Designing a minibinder against biotin carboxyl carrier protein

The target was the biotin carboxyl carrier protein of acetyl-CoA carboxylase from Lactobacillaceae.

Target sequence: MEIKKIESLIKLFSGSDLYRLELEEKDVKVVLERQKSTTALGIEHSARKKHVTSQEETAKKIDETKIRVTAPLVGTLYLSPEPDKPSFVKVKDRVKKGQTIAIIEAMKMMNEVKAPADGTIAAVLVENATVVEYDQVLFKIEN

Starting binder sequence: SYMREFEEVRREEYERIKNLPRKYRRRFRRVYRRARRMLRRAIREAPQKGLAALQKALKDAVMMLRFAAFEAMKAAAANQ

Structure prediction before any mutation:
């Protein structure tokens, strides 16, 4: 990867609201990440403390710790291999790591969405045949 | 036409799998026949069900072909 390209990525990242940018090429992975500001430390600390310090917030934290399965790219999401066939998965189905749970069609190419870990489908957050965005949450999995 | 567009996608997707062993291509042909039948029915029913239903049927038929080709290539690669 050329140094000029890395500089362009840094400029793009600096000019955006992104906290983290990853780019992986064949032999190189570039990760750009903003460090949390020490000036705003109290604000972020307060948010984390709220998630950790309360029994009510502990229950909410457990719900928030479900595994999120996100879209790896923009495209049209399909929950089944054919329109009149059962979905790959439904709520309460047991899934294994690597199991196909959806597909995303982009630019005439099929991209499988695979379960990132073993678990149970807790929620299906998308409709069949709808456009999804990068990092849009598609499923939640409960370990 | 909708059939012409569908058949062009079939031709394009078959090019991706034509050199695979026959067992992988056979599944694609079965899906193609199902998708074609579905689309032909949607064309026949379009006067009653409207253009949106026909457009959805084409989109679904194309998706079926693309996924079938993808599955054939995946199965062939896994069998090494």
């Amino acid at each position: 990867m050329e140094i000029k390209k890395i500089e362009s990525l840094i400029k793009l990242f600096s000019g955006s609201d992104l906290y983290r940018l990853e780019l992986e090429e064949k032999d190189v992975k570039v990760v750009l990440e903003r460090q949390k500001s020490t000036t705003a430390l109290g604000i972020e600390h307060s948010a984390r403390k709220k998630h950790v310090t309360s029994q009510e917030e502990t229950a909410k934290k457990i719900d928030e710790t479900k595994i999120r399965v996100t879209a790896p790219l923009v495209g049209t999401l399909y929950l089944s291999p054919e329109p009149d066939k059962p979905s790959f998965v439904k709520v309460k189905d047991r899934v294994k790591k690597g199991q196909t749970i959806a597909i995303i069609e982009a630019m005439k190419m099929m991209n499988e969405v695979k379960a990132p870990a073993d678990g149970t489908i807790a929620a299906v957050l998308v409709e069949n045949a709808t456009v999804v965005e990068y990092d849009q949450v598609l499923f939640k999995i409960e370990n | 036409s909708y059939m012409r567009e569908f058949e062009e996608v079939r031709r394009e997707e078959y090019e991706r799998i034509k050199n695979l062993p026959r067992k992988y291509r056979r599944r694609f042909r079965r899906v193609y026949r199902r998708a074609r039948r579905m689309l032909r029915r949607a064309i026949r029913e379009a006067p009653q069900k409207g253009l949106a239903a026909l457009q959805k049927a084409l989109k679904d038929a194309v998706m079926m072909l693309r996924f079938a080709a993808f599955e054939a290539m995946k199965a062939a690669a896994a069998n090494q």

All structures and binding outcomes described here were predicted by computation, and none was measured in an experiment.

The first variant changed binder Arg34 to Lys in helix 2 and Lys59 to Arg in helix 3. Arg34 had formed a salt bridge with target Glu82 near the like-charged Lys85, while Lys59 had only grazed target Thr76, Tyr78 and Ala129. The variant was superior by the score and became the baseline, the design on which further mutations were made. Lys34 bridged to both Glu82 and Asp84 of the target, and Arg59 just brushed target Tyr78. The second salt bridge was the likelier source of the gain, although the mutations were not separated.

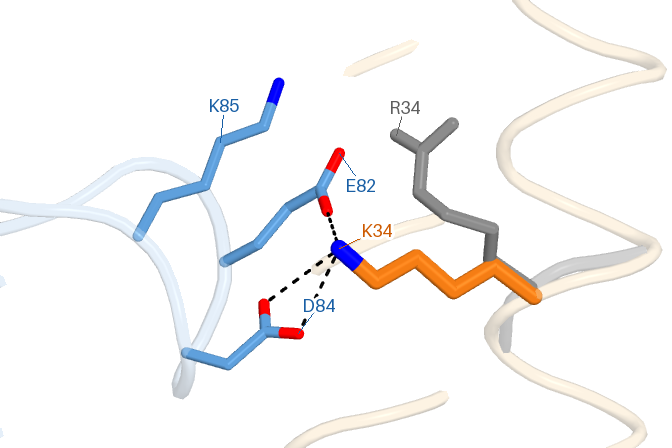
Binder Arg34 to Lys, with the old side chain in gray, the new one in orange and target Glu82, Asp84 and Lys85 in blue. The close-ups each come from a single predicted structure, whose polar contacts are dashed; only those that persist from model to model count as bonds in the text.

Next came Met64 to Phe and Lys74 to Thr, both in binder helix 3. Met64 had rested against Glu82 and Pro83 in a target loop, and Lys74 had lain along target Glu112 in a salt bridge, close to target Lys114. By the score, this pair was far inferior to the baseline. The binder could not be placed reliably, so there were no new contacts to read. A rigid ring crowding the loop, the loss of the salt bridge, or both could have been responsible.

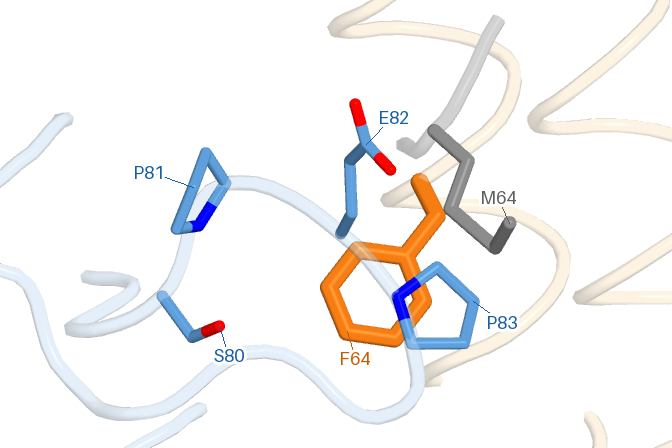
Binder Met64 to Phe beside target Ser80, Pro81, Glu82 and Pro83.

Binder Arg66 to Pro was combined with Lys74 to Phe. Arg66, in helix 3, had formed a salt bridge with target Glu105 and packed against Lys108 and Met110, while Lys74 had paired with target Glu112. The result was far inferior by the score, and no dependable complex emerged. Both salt bridges had lost their positive partner, and proline, which lacks a backbone amide hydrogen, may also have distorted the helix.

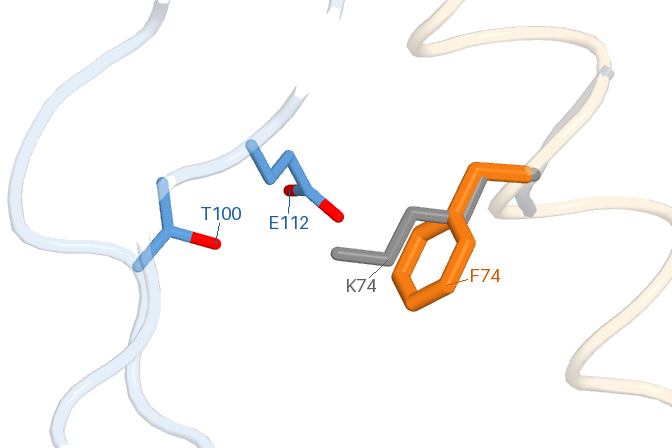
Binder Lys74 to Phe, overlaid on the baseline pose, with target Thr100 and Glu112.

Another variant paired binder Arg59 to Leu with Lys74 to Thr. Arg59 had made only glancing contact with target Tyr78, whereas Lys74 had held its salt bridge to target Glu112. The score put this variant far below the baseline, and its position on the target was uncertain. Losing Lys74 seemed the more plausible cause, given how little residue 59 had touched, but neither mutation was tried alone.

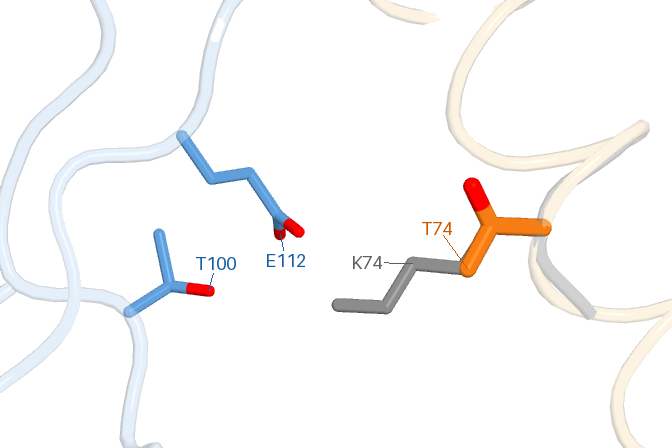
Binder Lys74 to Thr, superimposed on the baseline pose, near target Thr100 and Glu112.

Binder Arg66 to Lys was then tried alone, replacing the side chain that had met target Glu105, Lys108 and Met110. It proved far inferior by the score and gave no trustworthy binding mode. Since lysine kept the charge, charge alone was apparently not enough. Arginine's longer reach and flat guanidinium group probably let it pair with the glutamate while packing against the other two residues.

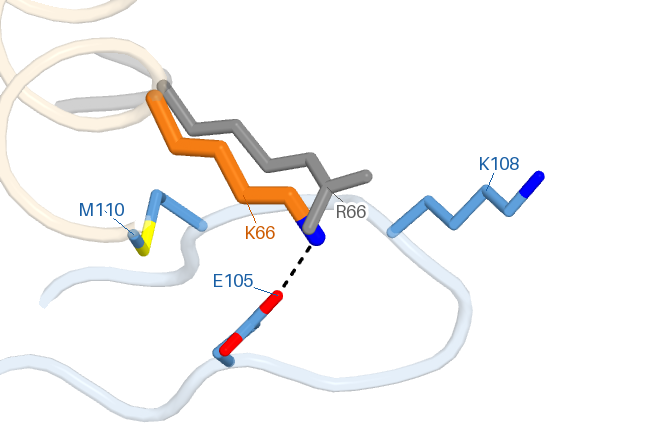
Binder Arg66 to Lys with target Glu105, Lys108 and Met110.

Binder Phe67 to Leu and Phe70 to Leu changed two rings in helix 3. Phe67 had covered a hydrophobic patch of target Pro81, Phe88, Ile103 and Met110, and Phe70 had leaned on target Met110 and Glu112. This double mutant was far inferior by the score, with its placement unresolved. Leucine is hydrophobic too, but it likely offered too little surface to replace one or both rings.

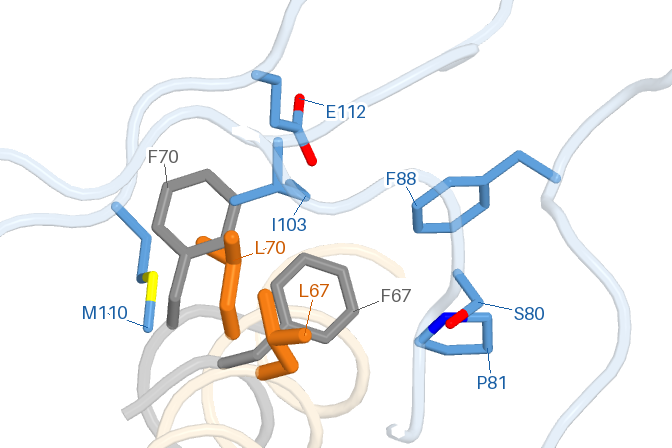
Binder Phe67 to Leu and Phe70 to Leu facing target Pro81, Phe88, Ile103, Met110 and Glu112.

The following variant joined binder Arg66 to Lys with Phe70 to Ile. Both old residues had touched target Met110, with the arginine also reaching Glu105 and Lys108 and the ring reaching Glu112. By the score it was far inferior, and no clear binding geometry was predicted. Lys66 had caused a large drop by itself, so this said little about isoleucine at position 70.

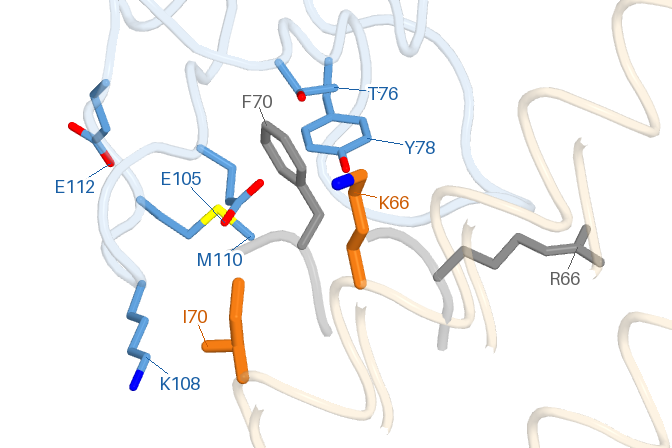
Binder Arg66 to Lys and Phe70 to Ile near target Glu105, Lys108, Met110 and Glu112.

Binder Lys74 to Arg swapped the partner of target Glu112 for another basic residue. The variant was inferior by the score. Arg74 kept the packing and salt bridge with Glu112, added a hydrogen bond to target Thr100 and no longer sat close to target Lys114. These contacts looked favorable and did not explain the decline.

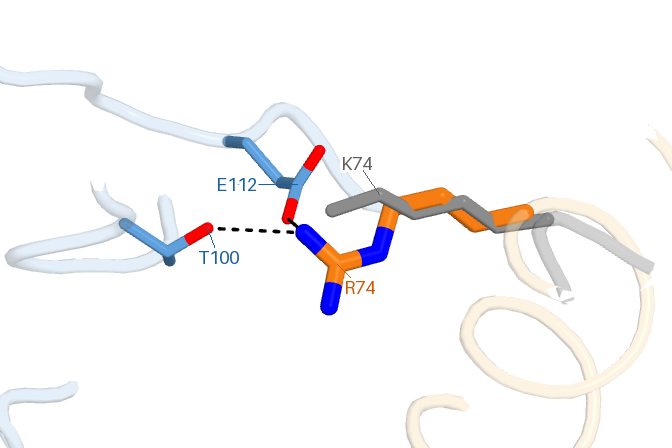
Binder Lys74 to Arg alongside target Thr100 and Glu112.

Binder Arg59 to Met came together with Phe70 to Val. Arg59 had skimmed target Tyr78, and Phe70 had lain across target Met110 and Glu112. The combination came out far inferior by the score, without a credible bound arrangement. Valine is short and favors helices poorly, so position 70 was the stronger suspect, though a contribution from Met59 could not be excluded.

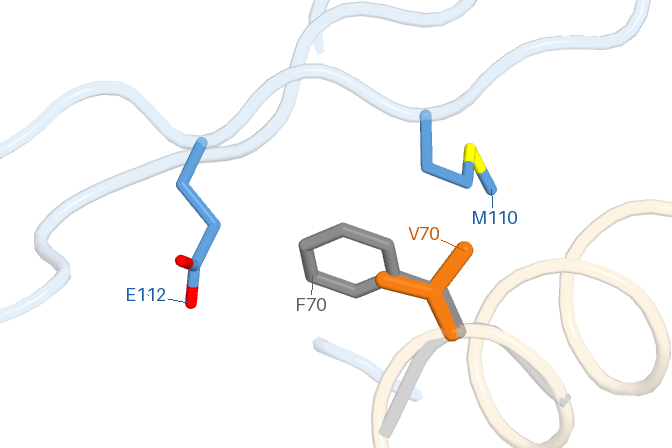
Binder Phe70 to Val, laid over the baseline pose, with target Met110 and Glu112.

Two more mutations in binder helix 3 were Met64 to Glu and Glu71 to Gly. Met64 had contacted target Glu82 and Pro83, while Glu71 had sat near the like-charged target Glu112. The score rated the variant far inferior, and its docking remained uncertain. Any relief of repulsion at position 71 may have been outweighed by a new negative charge beside target Glu82, or by glycine loosening the helix.

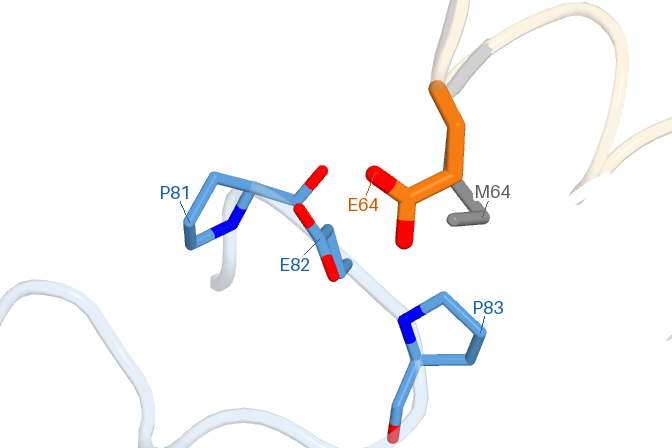
Binder Met64 to Glu, overlaid on the baseline pose, beside target Pro81, Glu82 and Pro83.

Binder Met63 to Tyr altered a helix 3 residue that had packed against target Tyr78, Pro81 and Met110 in the baseline. This single mutation was far superior by the score and was carried forward. Tyr63 retained all three contacts, also reached target Ile103 and made a hydrogen bond to the backbone of target Ser80. The ring probably filled the hydrophobic surface more completely, while the hydroxyl anchored it at the polar edge.

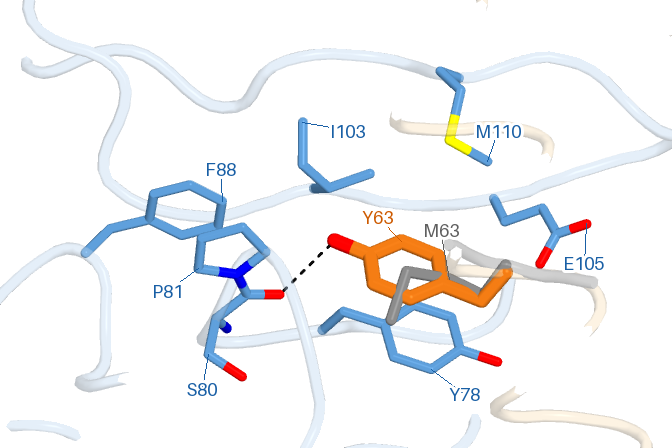
Binder Met63 to Tyr among target Tyr78, Ser80, Pro81, Ile103 and Met110.

On that baseline, binder Arg66 to Met was paired with Phe70 to Leu. Arg66 had supplied the salt bridge to target Glu105, and both residues had packed against target Met110. The variant was far inferior by the score and could not be positioned with confidence. Methionine has no charge to offer the glutamate and leucine covers less than phenylalanine, so either loss could have mattered, even with Tyr63 present.

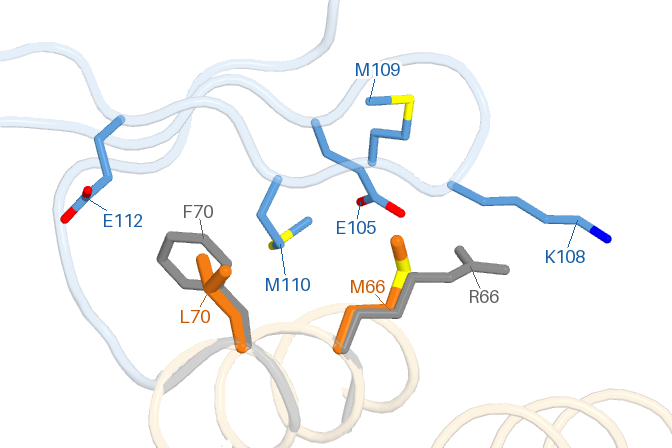
Binder Arg66 to Met and Phe70 to Leu, superimposed on the baseline pose, with target Glu105, Lys108, Met110 and Glu112.

The neighboring binder mutations Phe67 to Tyr and Ala68 to His followed. Phe67 had touched target Pro81, Phe88, Ile103 and Met110, while Ala68 had made no consistent contact. Superior by the score, this variant became the baseline with both mutations. Tyr67 kept the ring's contacts except Met110, and His68 formed a hydrogen bond with target Glu82. Binder Lys34 also came near the like-charged target Lys85. The added hydrogen bond may have helped secure the loop, but its effect could not be separated from that of the tyrosine.

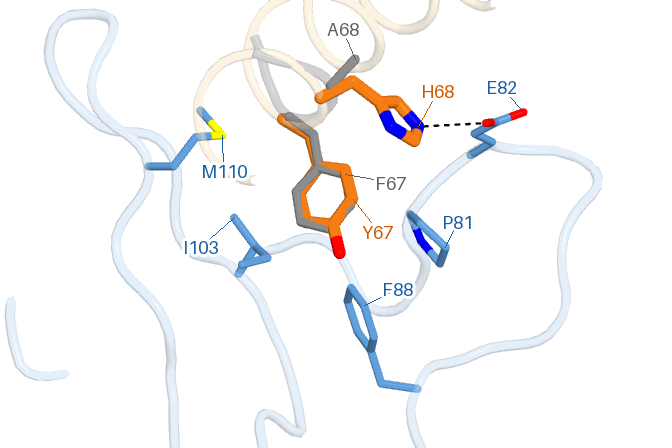
Binder Phe67 to Tyr and Ala68 to His with target Pro81, Glu82, Phe88, Ile103 and Met110.

Binder Glu12 to Leu, in helix 1, was tried with His68 to Asn. Glu12 had formed a salt bridge with target Lys108, and His68 had hydrogen bonded to target Glu82. By the score the pair was inferior. Neither new residue kept a steady hold on the target, although binder Lys34 was no longer close to target Lys85. This suggested that at least one of the two polar links was useful.

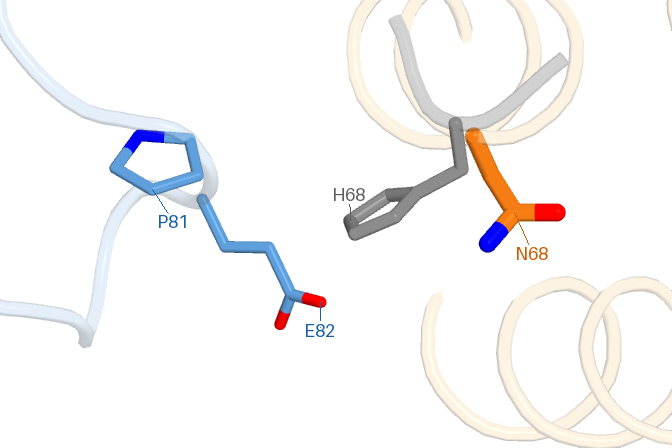
Binder His68 to Asn near target Pro81 and Glu82.

The next variant carried binder Lys34 to Met and Phe70 to Asp. Lys34 had bridged target Glu82 and Asp84, and Phe70 had covered target Met110 and Glu112. It ranked far inferior by the score, with no convincing placement on the target. Methionine could not form the salt bridges, and aspartate would have traded hydrophobic packing for a negative charge near Glu112. Either could account for the drop.

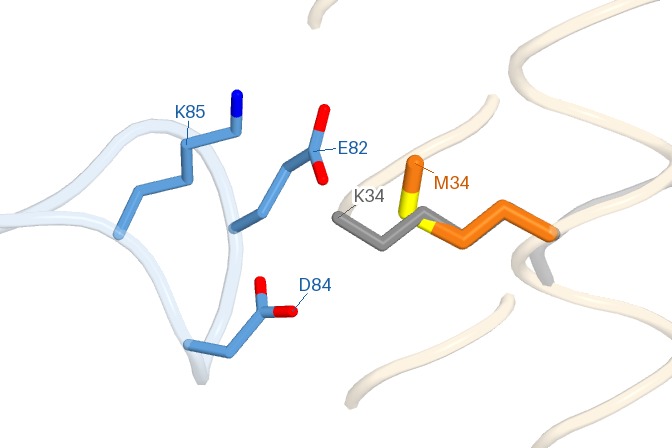
Binder Lys34 to Met, laid over the baseline pose, with target Glu82, Asp84 and Lys85.

Binder Lys34 to His was combined with Tyr67 to Trp. The lysine had paired with target Glu82 and Asp84, and the tyrosine had sat on target Pro81, Phe88 and Ile103. The outcome was far inferior by the score. His34 made no lasting contact, while Trp67 kept the same three partners. Binder His68 gained packing against target Glu82, but binder Met38 and Lys74 lost theirs against target Pro83 and Glu112, respectively. The missing salt bridges, or a bulkier ring shifting the binder, may have loosened the interface.

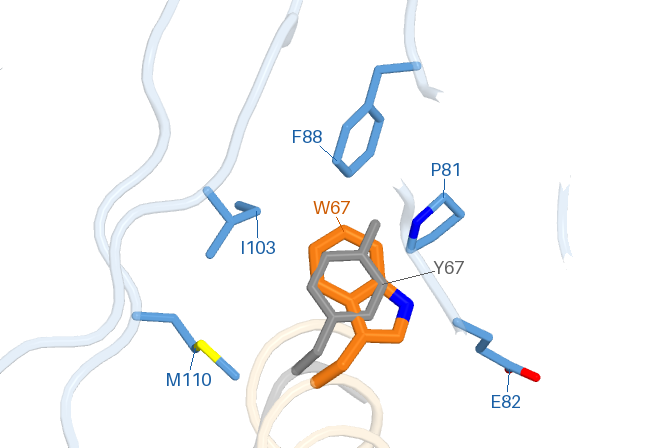
Binder Tyr67 to Trp facing target Pro81, Glu82, Phe88, Ile103 and Met110.

Binder Arg16 to Lys, in helix 1, accompanied Tyr63 to Met. Arg16 had only grazed target Lys108, whereas Tyr63 had touched target Tyr78, Pro81, Ile103 and Met110 and bonded to the Ser80 backbone. The score found this variant inferior. Lys16 remained a marginal contact, and Met63 kept only target Tyr78 and Pro81. The lost packing and hydrogen bond were the likely cause, in agreement with the earlier single mutation at position 63.

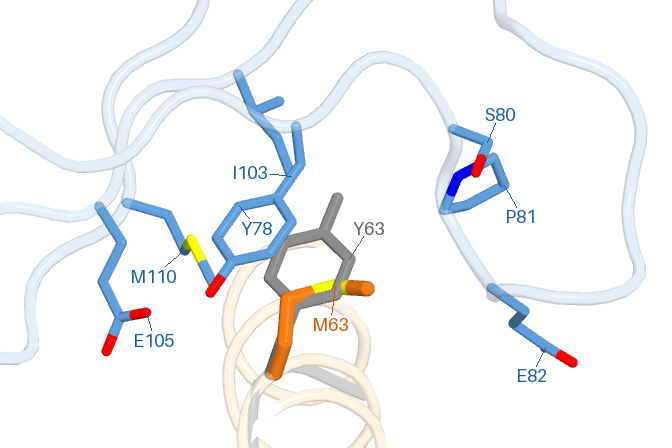
Binder Tyr63 to Met among target Tyr78, Ser80, Pro81, Ile103 and Met110.

Binder Val31 to Asn, in helix 2, was made with Tyr67 to Leu. Val31 had lightly brushed target Glu82, and Tyr67 had packed against target Pro81, Phe88 and Ile103. By the score, the result was far inferior. Asn31 still scarcely met the target, while Leu67 lost the contact with target Phe88. An aromatic ring may be needed to span this patch, though asparagine could also have destabilized helix 2.

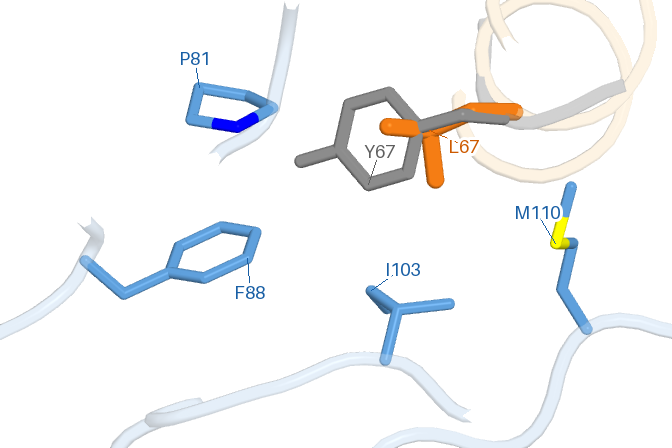
Binder Tyr67 to Leu with target Pro81, Phe88, Ile103 and Met110.

Binder Met64 to Tyr, made alone, replaced a side chain that had rested on target Glu82 and Pro83. It was far inferior by the score. Tyr64 touched the same two residues, but binder Met38 lost its packing against target Pro83, and binder Lys34 was no longer near target Lys85. The rigid ring may have pushed the loop away from helix 2 where flexible methionine had fitted, which would also suit the earlier result with Phe64.

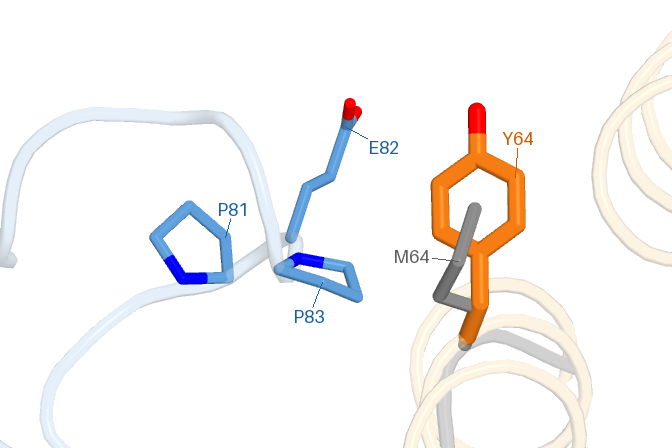
Binder Met64 to Tyr beside target Pro81, Glu82 and Pro83.

The best design overall carried Arg34 to Lys, Lys59 to Arg, Met63 to Tyr, Phe67 to Tyr and Ala68 to His. It was far superior to the starting binder by the score, and its interface was predicted with confidence.

Final binder sequence: SYMREFEEVRREEYERIKNLPRKYRRRFRRVYRKARRMLRRAIREAPQKGLAALQKALRDAVYMLRYHAFEAMKAAAANQ

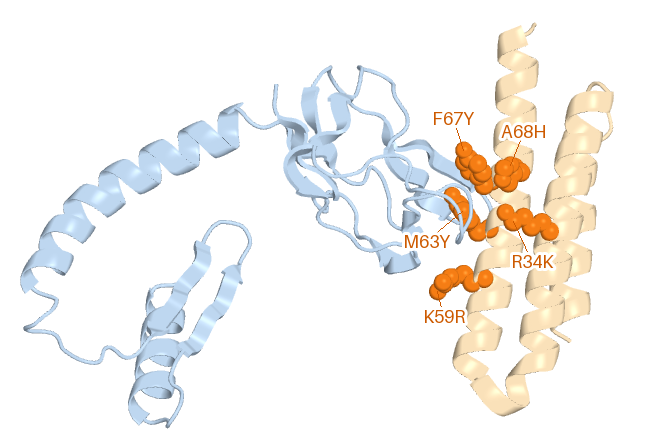
The whole final complex, with the target in pale blue, the binder in pale orange and side chains that differ from the start as orange spheres.

Against this target, the predictions favored aromatic side chains along binder helix 3, covering target Tyr78, Pro81, Phe88, Ile103 and Met110. The clearest case was binder Tyr63, which combined broad packing with a hydrogen bond to the target backbone. Tyr or Phe at position 67 and Phe at 70 also appeared preferred, although those positions were only changed alongside others. Position 64 did best with flexible methionine, which joined binder Met38 and Asp60 against target Pro83.

Around that core, the predictions favored specific polar partners: binder Arg66 for target Glu105 and binder Lys74 for target Glu112, where even exchanging arginine and lysine lowered predicted binding. Paired mutations gave less direct support for binder Lys34 and His68 at the target's acidic Glu82 and Asp84 loop, and for binder Glu12 at target Lys108. The disfavored variants included those with a ring or an acid at binder position 64, Leu or Trp at 67, a smaller residue at 70, or an uncharged residue at 34, 66 or 74, as well as those with proline or glycine introduced into helix 3.